# Designing a minibinder against dCTP deaminase

The target is dCTP deaminase from Pseudomonadota.

Target sequence: MFLSDIKIRDLLEKGDLFITPKPAEKDIRPNAIRVHLCHTLIKYDDQTVDPGKDIEIKHSTIDLTRQPYTLKPGEFILGSTIESIKTPRNLCGFLDGRSTLARLGLNIHITAAVTDGLYEDARTITLEIQNAGNMHLVLSHKMAIGSLLFAELDQPVGQSTHGRYKGQKGATVANLKDQLT

Starting binder sequence: GERERRRAVAALVAEMRAEGVPVTPREQRGLERFFREAKALLPSMSPEQTRRQIINALPPEQMRSLLREVAK

This is the structural model for those sequences.
């Protein structure tokens, strides 16, 4: 079941759920933690990619501390949350966009975000940002970009999933070697 | 709507079974309730996006754990 703010606060106080930097009170919503856009974006170059081949994907890095980035209609870009999150093994996280941004056509996820690798170390969440609307949308450092919700799982019997979804910190380019294996 | 949710749950069940995770009728009814709750709490997510988050995030062991939880 999805956790309330009361349960989220309890888990944070006990250290069972760890989020850094510590959420401000305004960012603890009734069933969610508000998350914010980190300063680094990754934009893929125009190129042809065969996912069946181990190649380096060409890209550039955008630094939002220098200026905001204007995301064009249909554009895809990688970002990351500022928040690093470590969850207990009986939780899975769900990333939701903000309703205001969604009404402007901003999508912040294509794949599910948050369970593998978060059990061992606190990690940021990669954002798969797409402008699905017809407007040009401005992305700014530290903007509230989404909400993180947690659902309870039944207690696992103790096996780790370390190698399957081991995440990376910050926005990272797709690793096609993992697709080949 | 409710039709979209049922389609997403049916697709998720099929995907779980393809991963070697059996799904009982009780567990499937639990997933229907979970998706209704998810839509109420995650207004920016479609049922299809909820399905994608589950299937892409949870290895089979954790899929089984979710199924046990929703069937309670």
């Amino acid at each position: 079941m999805f956790l309330s703010d009361i349960k989220i606060r309890d888990l944070l106080e006990k250290g069972d759920l760890f989020i850094t930097p510590k959420p401000a009170e305004k960012d603890i919503r009734p069933n969610a933690i508000r998350v914010h856009l980190c300063h680094t974006l990754i934009k893929y170059d125009d190129q042809t990619v065969d996912p069946g081949k181990d190649i380096e994907i060409k890209h550039s890095t955008i630094d939002l501390t220098r200026q905001p980035y204007t995301l064009k209609p249909g554009e895809f870009i990688l970002g990351s949350t500022i928040e690093s999150i470590k969850t207990p093994r009986n939780l899975c996280g769900f990333l939701d966009g903000r309703s205001t941004l969604a009404r402007l056509g901003l999508n912040i996820h294509i794949t599910a975000a948050v369970t593998d690798g978060l059990y061992e170390d606190a990690r940021t969440i990669t954002l798969e940002i797409q402008n699905a609307g017809n407007m040009h949308l401005v992305l700014s450092h530290k903007m509230a970009i989404g909400s993180l919700l947690f659902a309870e799982l039944d207690q696992p019997v103790g096996q780790s999933t370390h190698g399957r979804y081991k995440g990376q910190k910050g926005a990272t380019v797709a690793n096609l070697k993992d697709q080949l294996t | 709507g409710e039709r979209e949710r049922r389609r997403a749950v049916a697709a998720l069940v099929a995907e779980m079974r393809a991963e070697g995770v059996p799904v009982t009728p009780r567990e499937q009814r639990g997933l229907e309730r979970f998706f209704r709750e998810a839509k109420a709490l995650l207004p920016s997510m479609s049922p299809e996006q909820t399905r994608r988050q589950i299937i892409n995030a949870l290895p089979p062991e954790q899929m089984r754990s979710l199924l046990r939880e929703v069937a309670k």

Every structure and binding effect here comes from computation, so each is a presumably sensible estimate and not a measurement.

## Helix 2 and its surroundings

The first design combines two binder mutations, L42F and R52A. L42, in the loop after helix 2, rests on the target's F2, D96 and L149, while R52 in helix 3 has no consistent partner. The design is predicted to bind more weakly, and it finds no reliable position on the target. Phenylalanine may be too bulky here, but either mutation could be responsible.

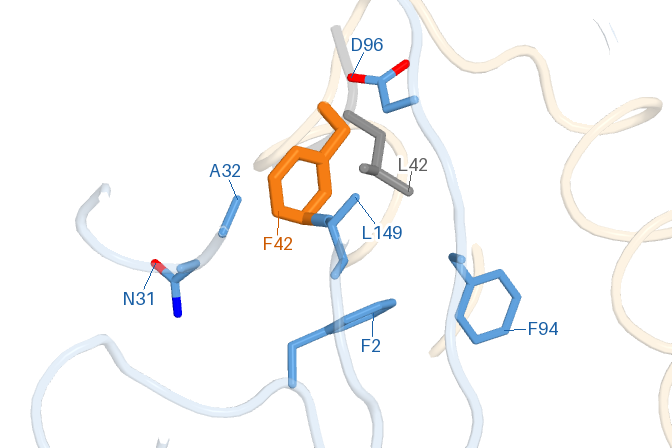
L42F is shown near target F2, D96 and L149, with the old side chain gray, the new one orange and target residues blue. Here and below, any dashes link polar atoms that lie close in one sampled model; only those that persist from model to model count as bonds in the text.

R33Y and R52F put aromatic rings in place of arginines in helices 2 and 3, neither of which steadily touches the target. The predicted effect is negative. The binding arrangement becomes uncertain, and the starting contacts do not explain why.

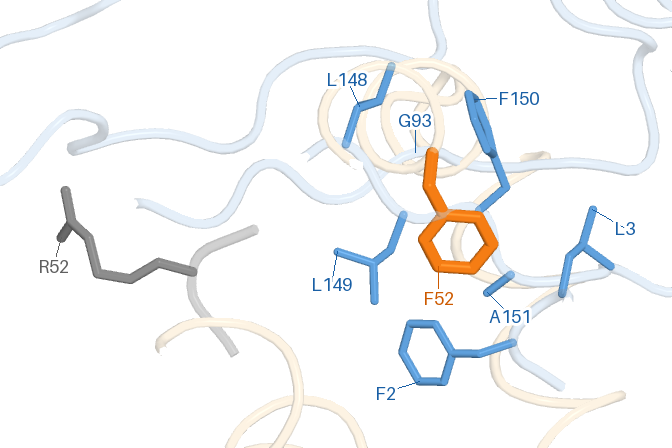
R52F is overlaid on the parent's pose, with target F2, L149 and F150 among the residues drawn.

E37D shortens a helix 2 side chain that lies against target F2, and L66A trims a helix 4 side chain that meets target L153. Together they give a poorer predicted binder, with no dependable placement. Shorter side chains may fail to reach these partners, though the two effects cannot be separated.

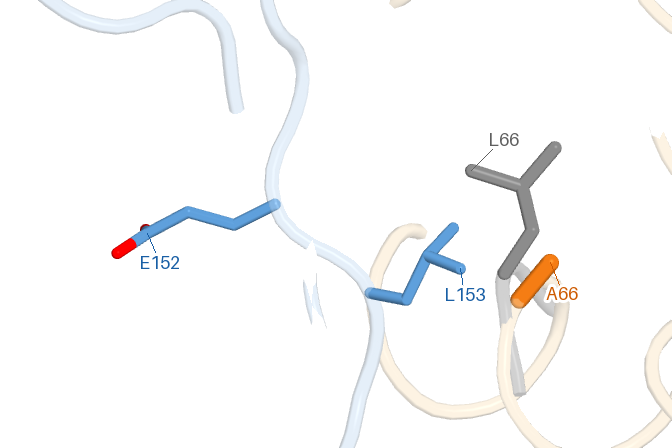
L66A is overlaid on the parent's pose beside target E152 and L153.

L41A cuts back a helix 2 leucine that touches the target's F2 and N31. This design is predicted to bind more weakly. Its docking is unresolved, plausibly because a methyl group cannot cover the target's aromatic ring as leucine does. The starting binder remains the parent sequence.

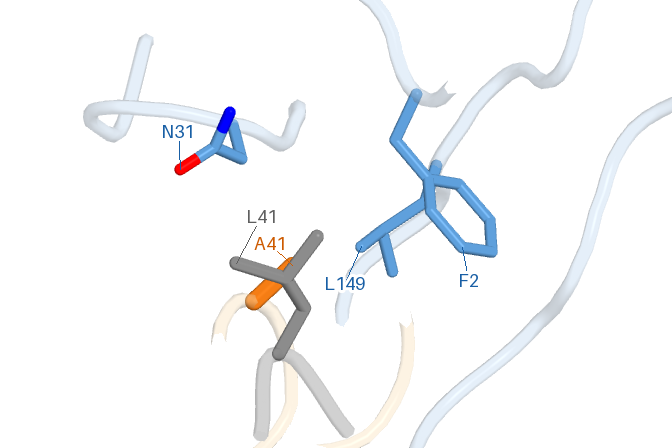
L41A is shown with target F2, N31 and L149.

Next, A38L is paired with Q49N. A38 in helix 2 contacts target F2, and Q49 in helix 3 contacts target H109. The result is a better predicted binder and becomes the parent sequence. L38 reaches the target's F2, F94 and L149, whereas N49 only grazes target L95 and D96. Nearby, binder L41 gains target L149, and binder M45 trades target H109 for F94. Fuller burial of a hydrophobic patch is a likely reason, although neither mutation is tested alone.

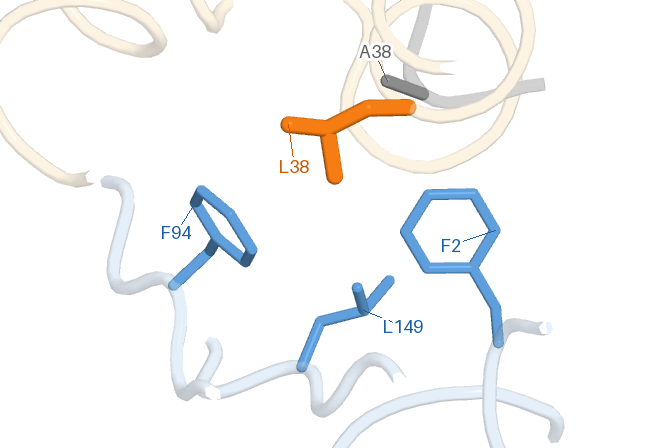
A38L is shown with target F2, F94 and L149.

L38Y replaces that new leucine, which spans target F2, F94 and L149, with tyrosine. The predicted effect is strongly negative, and no convincing complex forms. The space probably cannot accommodate a large, rigid ring with a polar tip, so leucine stays.

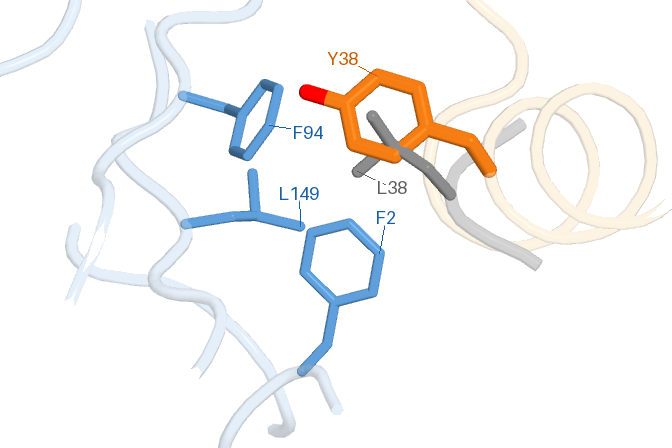
L38Y appears beside target F2, F94 and L149.

## The central loop and helix 3

M45I changes a loop residue that leans on the target's F94 and D96 and forms a hydrogen bond from its backbone to D96. The design is predicted to bind more tightly and is carried forward. I45 keeps both interactions with D96 but leaves F94, which binder L42 now touches. A shorter, less flexible side chain may help the loop settle against the target.

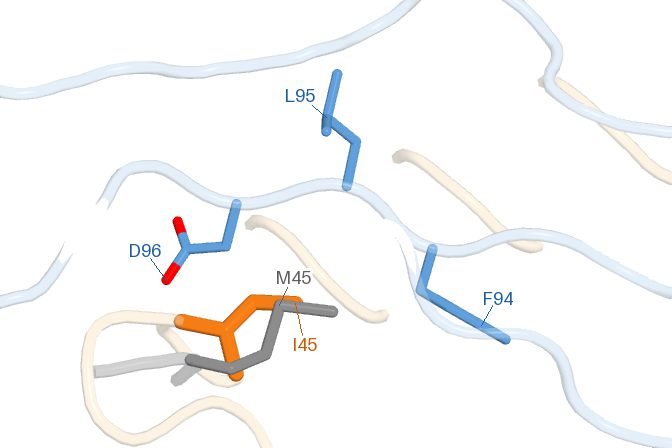
M45I is shown with target F94, L95 and D96.

A57G removes a methyl group at the end of helix 3, where alanine contacts target A113 and its backbone hydrogen-bonds to target T115. This is a much better predicted binder and the new parent sequence. G57 retains the bond to T115. Binder Q53 gains contact with target A112 and a backbone-to-backbone hydrogen bond with A113, while binder N49 gains a hydrogen bond to target H109. Losing the methyl probably lets the helix approach more closely, outweighing glycine's usual cost to helix stability.

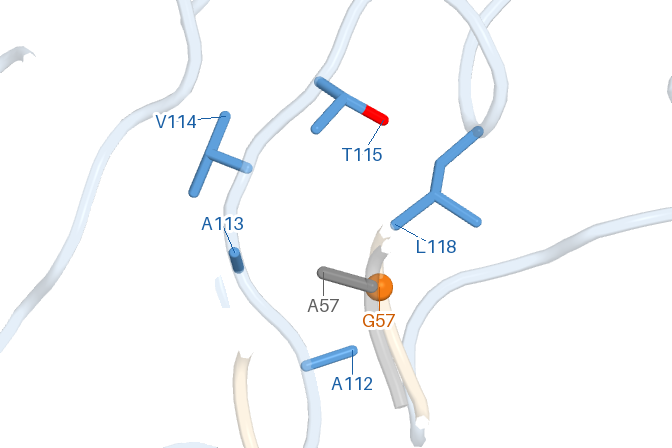
A57G is shown with target A112, A113 and T115.

## The C-terminus and the hydrophobic face

K72R alters the binder's C-terminal residue, which forms a salt bridge with target D154. The predicted effect is negative, so lysine is kept. Arginine makes the same bridge, but binder G57 loses its backbone bond to target T115. The local contacts do not account for that distant change.

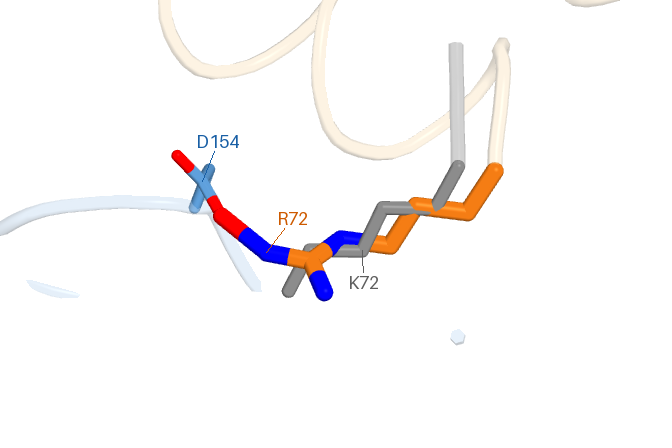
K72R is shown with target D154.

T50I makes a helix 3 residue that only brushes target F94 more hydrophobic. Predicted binding is essentially unchanged, and the parent sequence stands. Isoleucine also just skims the ring, while binder L42 shifts from target F94 to D96. Position 50 may be too peripheral for added hydrophobicity to help.

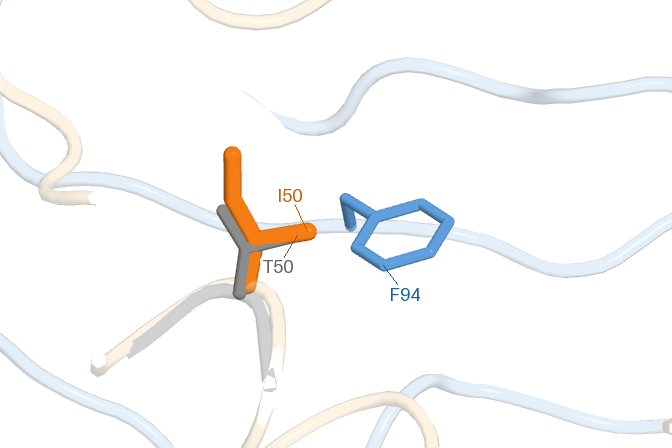
T50I is shown with target F94.

F34L removes a helix 2 ring that sits against the target's M1, F2, F94 and A151. The design is predicted to bind more weakly. Leucine reaches only F2, suggesting that the broad ring is needed to span this surface. Helix 3 also rearranges its contacts: binder R52 gives up a salt bridge with target E128 and replaces binder N49 in hydrogen-bonding to target H109.

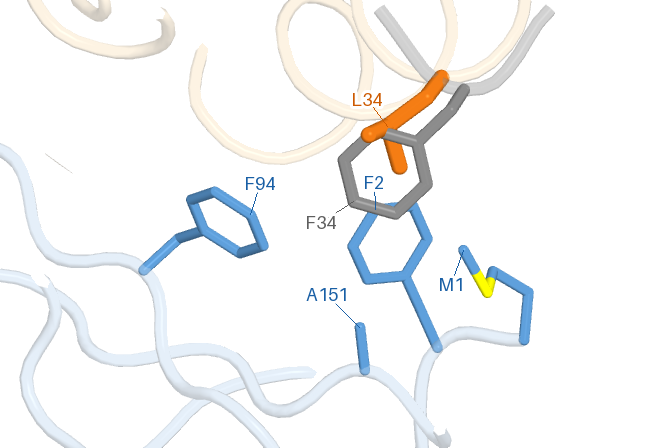
F34L is shown with target M1, F2, F94 and A151.

In helix 3, I54S exchanges an isoleucine resting on target F94 for serine. The result is a far poorer predicted binder, without a well-defined binding mode. A small polar side chain probably leaves F94 poorly covered, and it may also loosen the binder's own core.

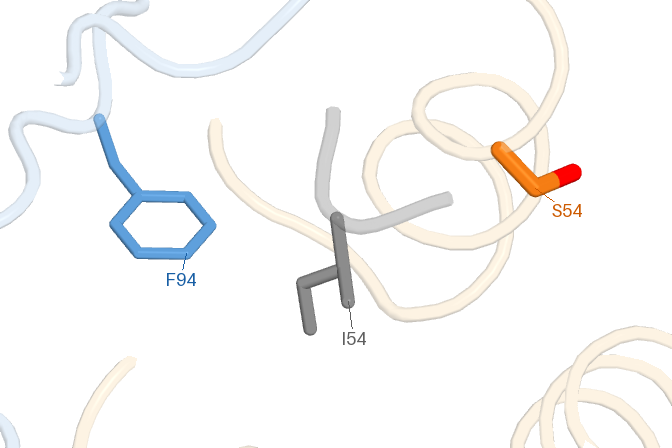
I54S is overlaid on the parent's pose beside target F94.

## The rim and the patch around target F2

R33Q neutralizes a helix 2 arginine that, in the current parent sequence, makes only glancing contact with target M1. The predicted effect is strongly negative. Q33 has no lasting partner, and helix 3 loses the R52 salt bridge to target E128, along with Q53 packing against target A113 and N56 against target A112. The arginine may act indirectly through charge or the binder's fold, since its own contact does not explain so large a loss.

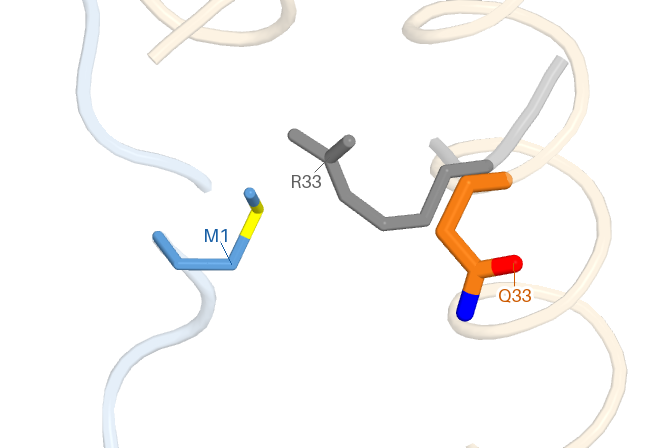
R33Q is shown with target M1.

Another design joins L41H with K72R. L41 now contacts target F2, N31 and L149, and K72 pairs with target D154. The design is predicted to bind much more weakly. Histidine keeps the same neighbours, while R72 no longer holds the target. Because K72R alone costs less, histidine probably adds to the loss, perhaps by setting a polar ring against hydrophobic side chains.

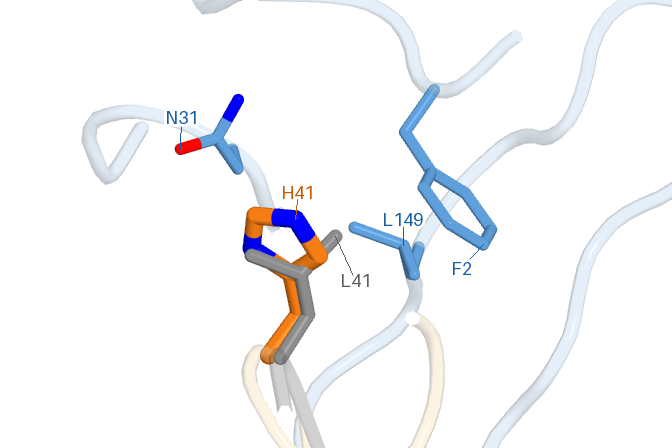
L41H appears beside target F2, N31 and L149.

R33L and Q62E change the arginine at the edge of target M1 and a helix 4 glutamine that hydrogen-bonds to target T115 and touches L153. This is a much poorer predicted binder, and its placement is unreliable. Glutamate lacks glutamine's side-chain hydrogen bond donor, which may matter. However, R33Q alone is already very costly, so losing the arginine could be enough.

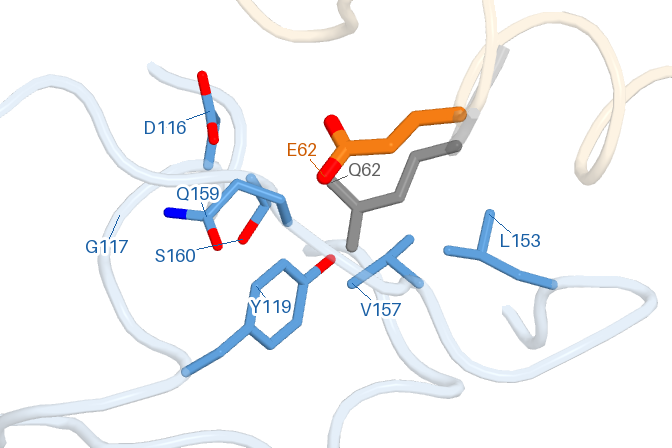
Q62E is shown with target D116, Y119 and L153.

S65V affects a helix 4 serine that nestles against target L153 and D154 and hydrogen-bonds to the backbone of D154. The predicted effect is large and negative. Valine loses the hydrogen bonding and only skirts target L153, D154, Q155 and V157, and some contacts of helices 2 and 3 disappear too. A branched side chain without a hydroxyl likely prevents the two backbones from meeting.

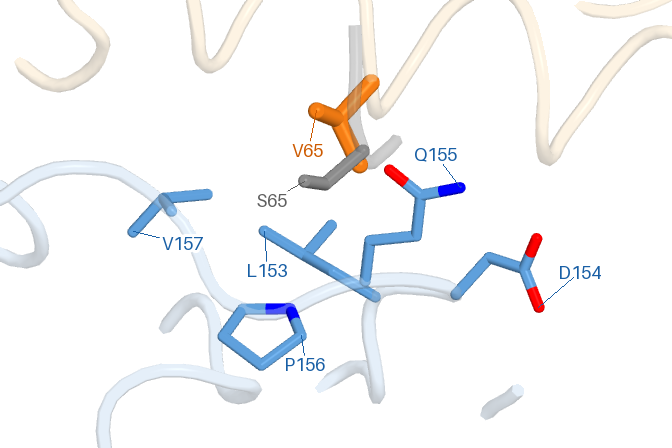
S65V is shown with target L153, D154, Q155 and V157.

S44V makes the same substitution in the central loop, where serine lightly touches the target's D96, G97, R98, S99 and A102. The design is predicted to bind far more weakly, and no trustworthy complex emerges. Such faint contacts offer little explanation, though valine may suit neither the loop's shape nor these mostly polar neighbours.

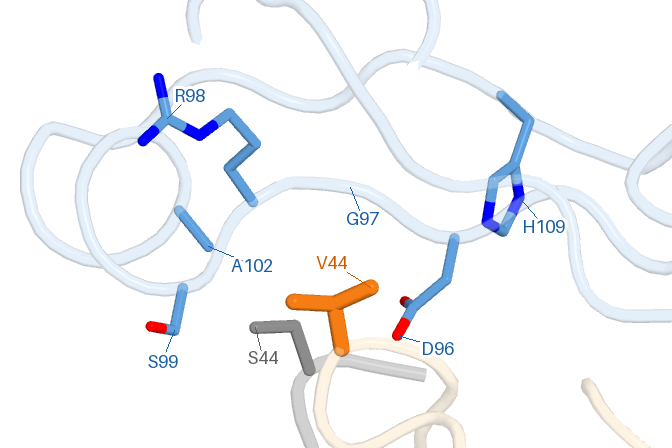
S44V is shown with target D96, G97, R98 and S99.

L38I moves the branch point of the helix 2 leucine that contacts target F2, F94 and L149. The result is a poorer predicted binder. Isoleucine keeps F2 and F94 but misses L149, and binder N49 and G57 lose their hydrogen bonds to the target. Taken with alanine and tyrosine, this suggests that position 38 depends on leucine's shape as well as its size.

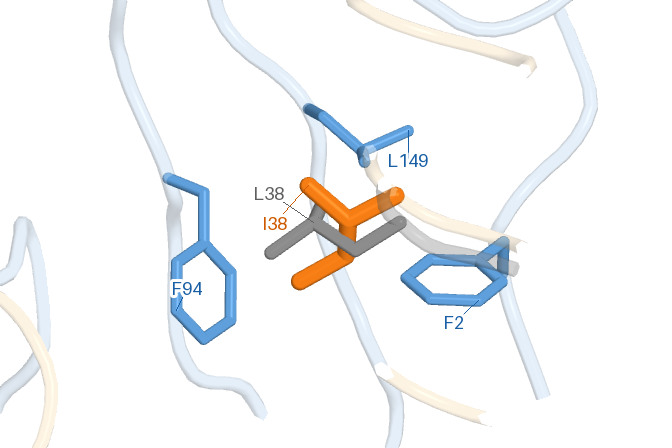
L38I is drawn with target F2, F94 and L149.

## The whole interface

The best design carries A38L, M45I, Q49N and A57G. It is predicted to bind much more tightly than the starting binder, with a confidently modelled interface.

Final sequence: GERERRRAVAALVAEMRAEGVPVTPREQRGLERFFRELKALLPSISPENTRRQIINGLPPEQMRSLLREVAK

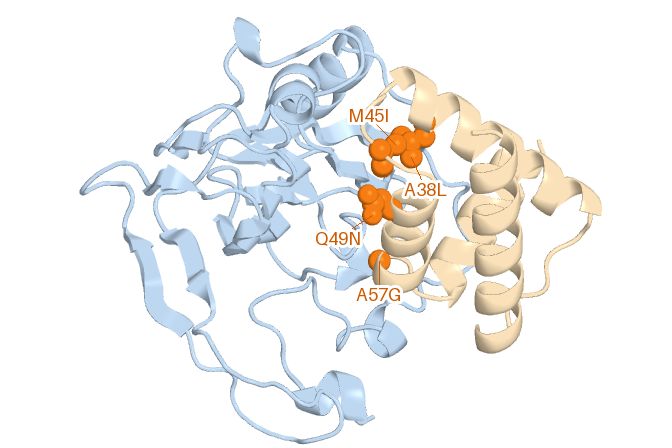
The final complex shows the target in pale blue and the binder in pale orange, with the mutated side chains as orange spheres.

The predictions favor a closely fitted hydrophobic surface over the target's F2, F94 and L149. On the binder, this means phenylalanine at 34, leucines at 38, 41 and probably 42, and isoleucine at 54. Isoleucine at 45 suits the loop beside target D96. Glycine at 57 appears to let helix 3 approach target A112 and A113, with binder N49 and Q53 supplying hydrogen bonds.

At the rim, the predictions favor the binder's small, polar S65 against the backbone of target D154, with binder R68 and K72 pairing with that residue's charge. They also favor keeping binder R33 and S44, despite their sparse contacts. The changes to avoid are smaller or more polar side chains on the hydrophobic face, tyrosine or isoleucine at 38, and valine at 44 or 65.